Substitutions in a minibinder against DNA-binding protein HU

A phenylalanine on one strand of the DNA-binding protein HU sat at the heart of this site, touched by both helices of a 65-residue minibinder. All structures and binding changes here came from a computational assessment of predicted interfaces, and none was measured.

Target: MNKAQLAEKLHDMHAKKGMDTTKKHSEEVVDFVFDGITEALKKGDEVSIAGFGVFVTKQRKARTARNPRTGQTVQVPATTVPRFRAGKGLKEAVK

Starting binder: HNMSDEEARAVFQRFREELLEIAGMLQRKIDAGPDSSEGRRARGYLEFTNIAIAAFEAMIAELSQ

Predicted complex (target, then binder):
């Protein structure tokens, strides 16, 4: 399922509730939600989805390391390390 | 602090990879007992996991343009 298919589901839900929405409006709502999620993650904020899990990022400092193959010193730049933490329900479902 | 588009793309690709691994685990639970309560629960989580994967794929595509 992609964003367009999710927007169709939202539009169908509105139609079943007698709401006069357009497919374009439903697409805008879905875009707004996922744009909000990506904006939060780009700022280093956590995104928690209850019943599913937490998307979090951590910063690692720049450092130097030795290439074990060549013996040369290399620079390892600062990186952002993403981590998804499955919530309790999801963890139980995958056992 | 604020990620560049290149950094964000890499972060979203790693999240996508983690979710694909979770999707694989959920599929194995479904295959082991598709009509069981565990299989039906796993199917519900798999649907949501696939939505999340598609969302990250869409964001990666937008950042690659």
């Amino acid at each position: 399922m992609n964003k367009a298919q999710l927007a169709e589901k939202l539009h169908d839900m509105h139609a079943k509730k007698g709401m006069d929405t357009t497919k374009k409006h439903s697409e805008e709502v879905v875009d707004f939600v996922f744009d909000g999620i990506t904006e939060a993650l780009k700022k280093g904020d956590e995104v928690s989805i209850a019943g599913f899990g937490v998307f979090v990022t951590k910063q690692r400092k720049a450092r130097t390391a030795r290439n074990p193959r060549t013996g040369q010193t290399v620079q390892v730049p600062a990186t952002t390390v993403p981590r998804f933490r499955a919530g309790k329900g999801l963890k139980e479902a995958v056992k | 602090h604020n990620m560049s588009d290149e950094e964000a793309r890499a972060v979203f690709q790693r999240f996508r990879e983690e979710l694909l691994e979770i999707a694989g685990m959920l599929q194995r639970k479904i295959d082991a007992g598709p009509d069981s309560s565990e299989g039906r629960r796993a199917r519900g989580y798999l649907e949501f996991t696939n939505i999340a994967i598609a969302a990250f794929e869409a964001m990666i595509a937008e950042l690659s343009q």

That residue, HU's F52, belonged to a hydrophobic surface that also included F34, F55, F84 and L90. Each trial made substitutions in the baseline, the best binder so far, and was compared with it.

Trial 1 combined L to W at position 26 with Y to Q at position 45, and the predicted effect was strongly unfavorable for binding. Together the original residues had covered HU's G89, L90, A93 and V94. The variant could not be placed reliably, and neither substitution could be singled out.

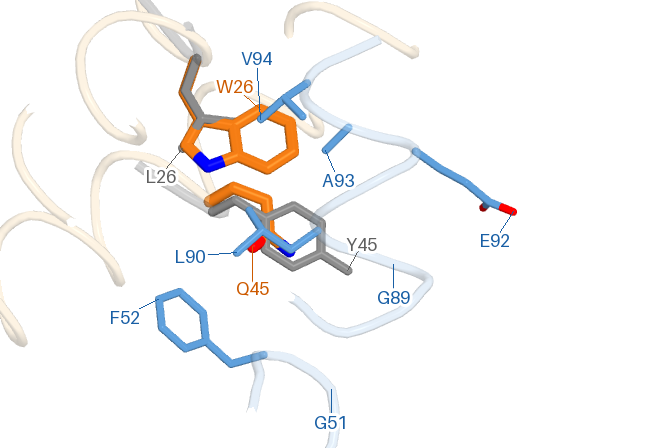
L to W at position 26 and Y to Q at position 45, overlaid on the earlier pose near HU's L90, A93 and V94, with old side chains gray, new ones orange and target residues blue. Only one of the repeated predictions is pictured each time, with dashes for its possible hydrogen bonds; the description keeps to bonds found in a majority of the models.

With A to I at position 58 in trial 2, predicted binding appeared enhanced. Alanine had only grazed HU's K3, whereas isoleucine rested against N2, K3 and F34, probably burying more of that aromatic ring. This variant became the baseline.

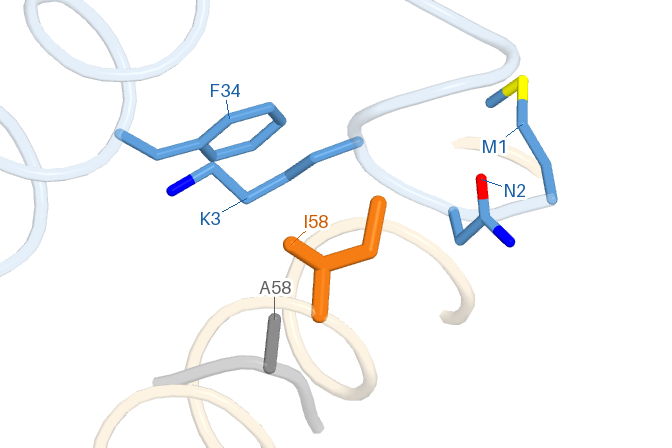
A to I at position 58, beside HU's N2, K3 and F34.

The trial 3 variant, Y to F at position 45, roughly kept its predicted affinity. Both rings lay against HU's G89, L90 and A93, suggesting that the hydroxyl contributed little. Tyrosine stayed.

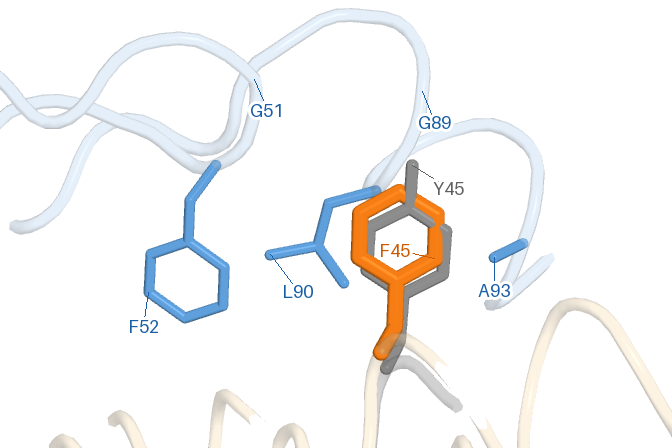
Y to F at position 45, beside HU's G89, L90 and A93.

Introduced in trial 4, H to Q at position 1 and M to I at position 59 greatly impaired predicted binding. Position 1 remained peripheral and position 59 still met HU's F34 and I37, although binder F56 lost target L41. These modest shifts did not explain so large a drop.

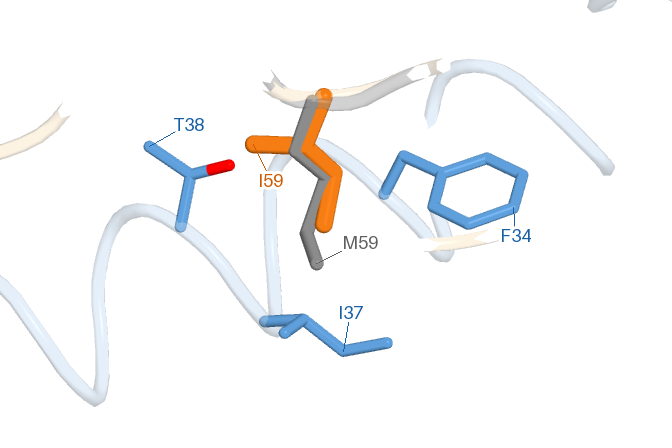
M to I at position 59, beside HU's F34, I37 and T38.

Trial 5 made F to L at position 56, M to I at position 59 and E to A at position 62, and all told was predicted to bind more weakly. Position 56 lost its hold on HU's L41 and F55, position 59 lost HU's I37, and the salt bridge from position 62 to HU's K3 disappeared. Any of these could have contributed.

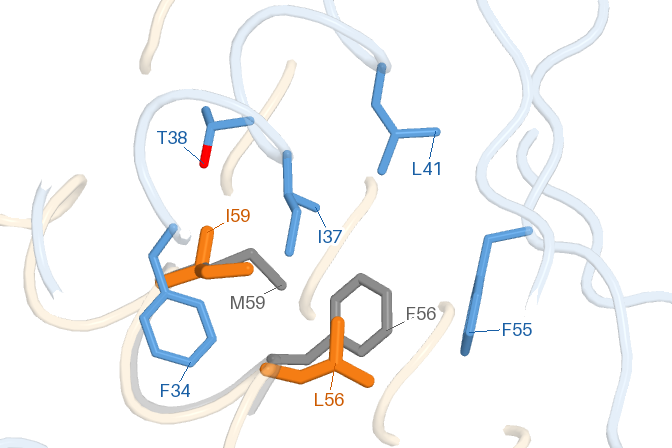
F to L at position 56 and M to I at position 59, beside HU's F34, I37, L41 and F55.

For V to L at position 11, F to I at position 48 and A to L at position 52 in trial 6, the computed effect was about neutral. The leucine at 52 reached HU's I49, F52 and F55, but position 48 gave up I49, and position 11 traded HU's T80 for T57 and V81. Gains and losses may have cancelled, and the baseline stood.

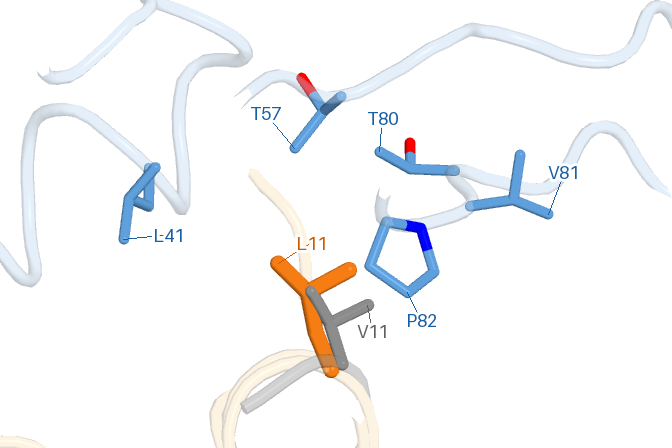
V to L at position 11, beside HU's T57, T80, V81 and P82.

With K to W at position 29 in trial 7, modelled binding appeared sharply diminished. Lysine had hydrogen-bonded to the backbone of HU's terminal K95. A rigid indole may have been unable to replace that flexible donor, but the variant had no dependable pose to inspect.

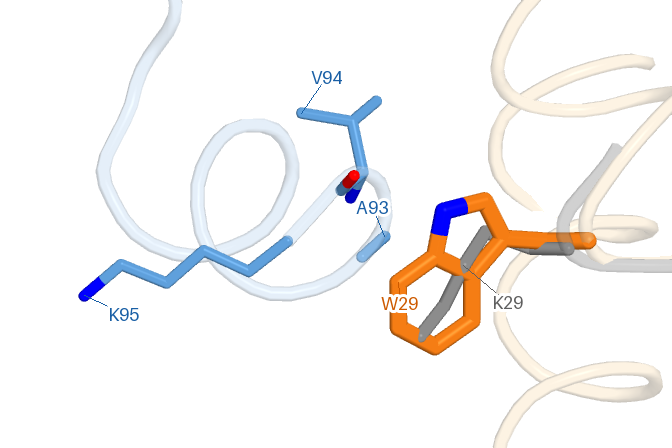
K to W at position 29, overlaid on the earlier pose near HU's A93, V94 and K95.

The trial 8 variant, with M to Y at position 3, T to V at position 49 and I to F at position 58, lost much of its predicted affinity. The old residues had touched separate parts of HU, around K42, F52 and F34 respectively. The new complex was too uncertain to show which mattered.

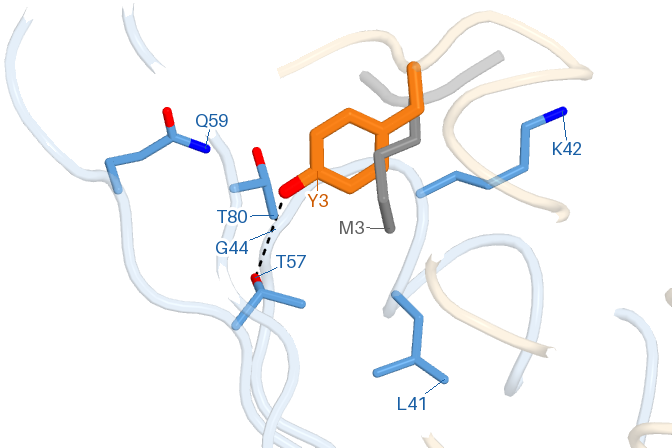
M to Y at position 3, beside HU's K42 and T80.

Introduced together in trial 9, M to Q at position 25, F to I at position 48 and E to R at position 62 improved predicted binding. Position 62 exchanged a salt bridge with HU's K3 for bridges with D31 and D35, while bringing like charge near K3. Glutamine kept contact with HU's V94, and isoleucine with HU's F52 but not I49. Credit could not be divided, and all three were carried forward.

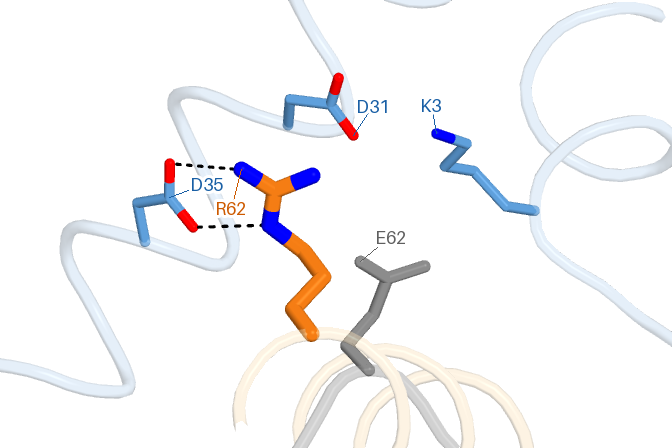
E to R at position 62, beside HU's K3, D31 and D35.

Trial 10 paired R to Y at position 41 with A to F at position 55, and the predicted effect was strongly unfavorable. Tyrosine kept the hydrogen bond to HU's G89 backbone and added E92 and A93, while phenylalanine reached HU's I37 as well as F34. The added contacts left the loss unexplained.

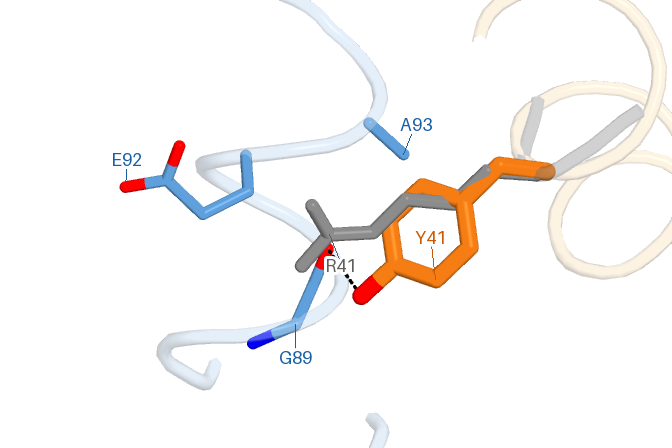
R to Y at position 41, beside HU's G89, E92 and A93.

With Q back to M at position 25 in trial 11, computed binding appeared essentially unaffected. Either side chain leaned on HU's V94, so glutamine probably had not driven the gain in trial 9. It remained in the baseline.

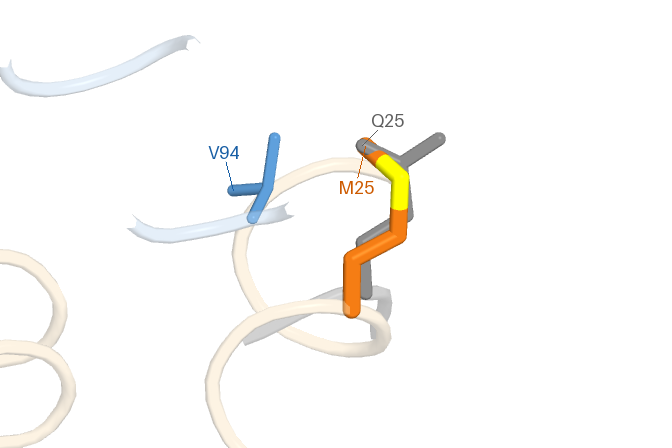
Q to M at position 25, beside HU's V94.

The trial 12 variant, F to V at position 12 with I to M at position 58, lost predicted affinity. Phenylalanine had spanned HU's T38 and L41, whereas valine only brushed L41. Methionine held HU's K3 and F34 but lost N2. Looser packing at either position was a plausible cause.

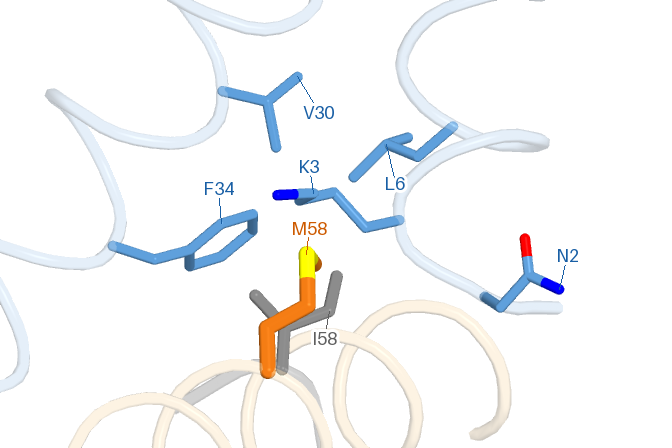
I to M at position 58, beside HU's N2, K3 and F34.

When introduced in trial 13, F to W at position 15 and A to Q at position 55 severely impaired modelled binding. Tryptophan formed hydrogen bonds to the backbone of HU's V56 and R83 but left F84, and binder A8 and F12 lost target K42 and T38 respectively. The larger ring may have displaced the first helix, or the polar glutamine may have been ill suited to HU's F34.

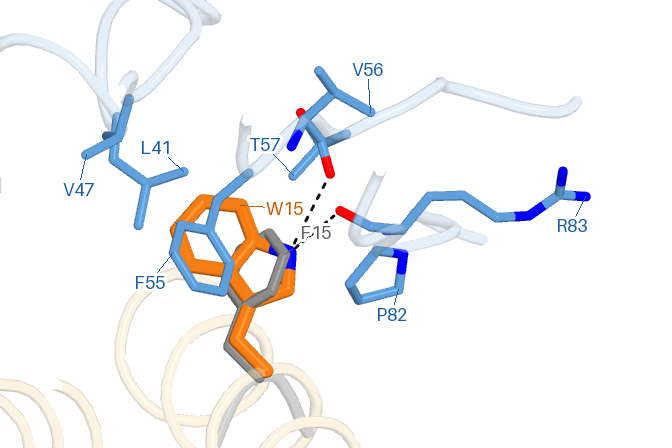
F to W at position 15, beside HU's F55, V56, P82 and R83.

Trial 14 made L to I at position 19, K to L at position 29 and R to Q at position 41, and overall was predicted to bind far more weakly. Position 19 traded HU's F52 for F84, and positions 29 and 41 lost their hydrogen bonds to the backbone of HU's K95 and G89. Although binder Y45 picked up a bond to G89, the grip on HU's last helix probably loosened.

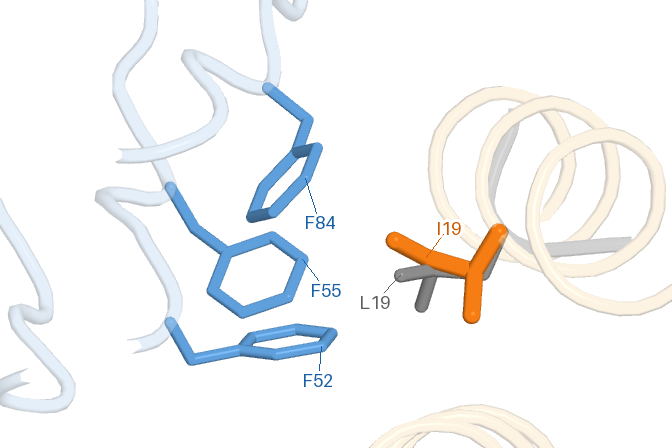
L to I at position 19, beside HU's F52, F55 and F84.

For R back to E at position 62 in trial 15, the predicted effect was about neutral. Glutamate regained the salt bridge with HU's K3 but sat near the acidic D31 and D35. Either charge apparently met both attraction and repulsion on this mixed patch, and the baseline kept arginine.

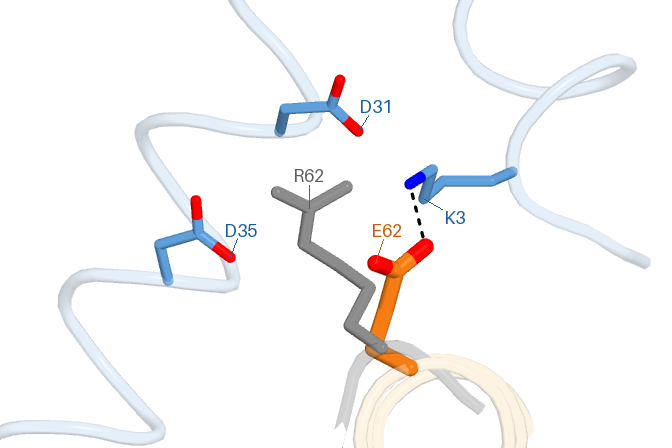
R to E at position 62, beside HU's K3, D31 and D35.

With A to W at position 52 and R to E at position 62 in trial 16, predicted binding appeared enhanced. Alanine had scarcely reached HU's F52, whereas tryptophan spread across I37, I49, F52 and F55. Glutamate again paired with HU's K3 but had been neutral alone, so the gain most likely came from the indole filling hydrophobic space. The smaller leucine in the neutral trial 6 combination had not reached I37. Both substitutions entered the baseline.

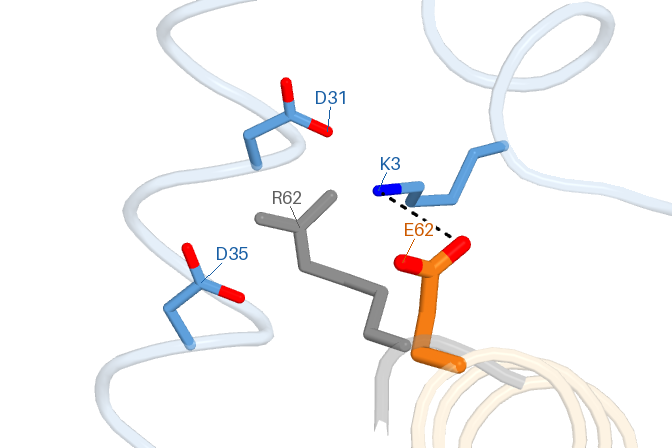
R to E at position 62, with HU's K3, D31 and D35.

The trial 17 variant, with Q to M at position 25, G to K at position 44 and E to R at position 62, roughly kept its computed affinity. Methionine still touched HU's V94, lysine found no lasting partner, and arginine paired with HU's D31 and D35. None was retained.

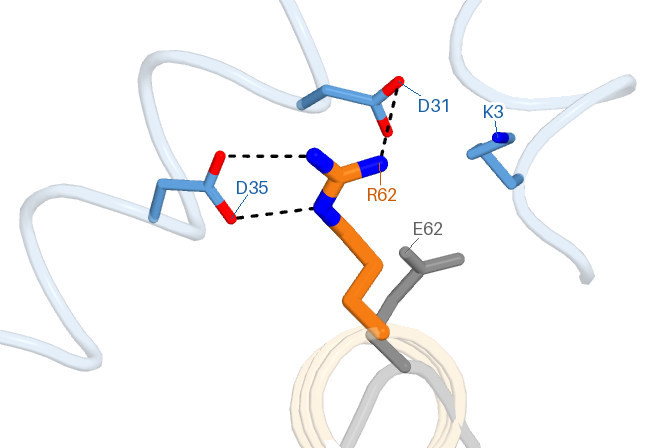
E to R at position 62, with HU's K3, D31 and D35.

Introduced alone in trial 18, R to Y at position 41 greatly impaired predicted binding. Arginine had bonded to HU's G89 backbone and lain against A93, while the variant had no trustworthy placement. Since tyrosine had made that bond in trial 10 and still fared badly, arginine's charge or flexibility may have mattered.

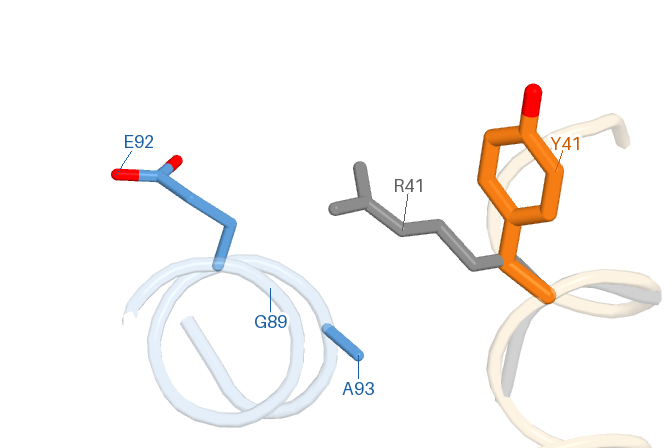
R to Y at position 41, overlaid on the earlier pose near HU's G89, E92 and A93.

The best design was that of trial 16, which had a confidently modelled interface and ranked far above the start in predicted binding. It carried M to Q at position 25, F to I at position 48, A to W at position 52 and A to I at position 58.

Final binder: HNMSDEEARAVFQRFREELLEIAGQLQRKIDAGPDSSEGRRARGYLEITNIWIAAFEIMIAELSQ

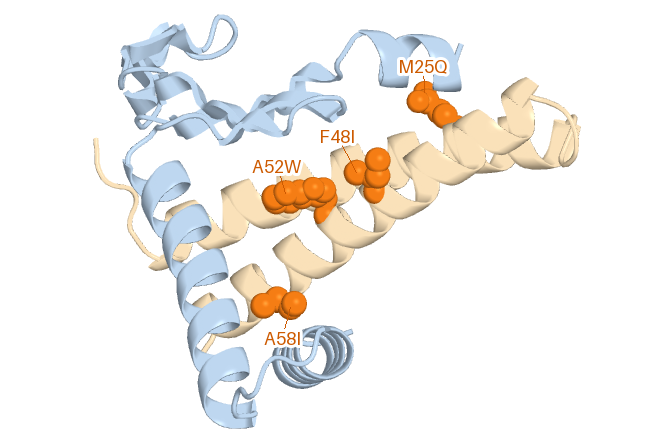
The final complex, with HU pale blue, the binder pale orange and side chains differing from the start as orange spheres.

The predictions favored a binder that filled HU's hydrophobic surface, with tryptophan at position 52 against target I37, I49, F52 and F55, and isoleucine at 58 against target F34. Binder F12, F15, L19, L26, F56 and M59 supplied much of the remaining packing, and variants replacing them fared worse, though always with other substitutions present. Around HU's last helix, the predictions preferred lysine at binder position 29 and arginine at 41, both reaching target backbone, and accepted tyrosine or phenylalanine at 45. Position 25 tolerated methionine or glutamine, and position 62 either charge. The clearest things to avoid were tryptophan at 29 and tyrosine at 41, and variants with extra bulk at 15, 26 or 55 also ranked poorly. Where added size was predicted to help, it replaced an alanine that had fallen just short of the target.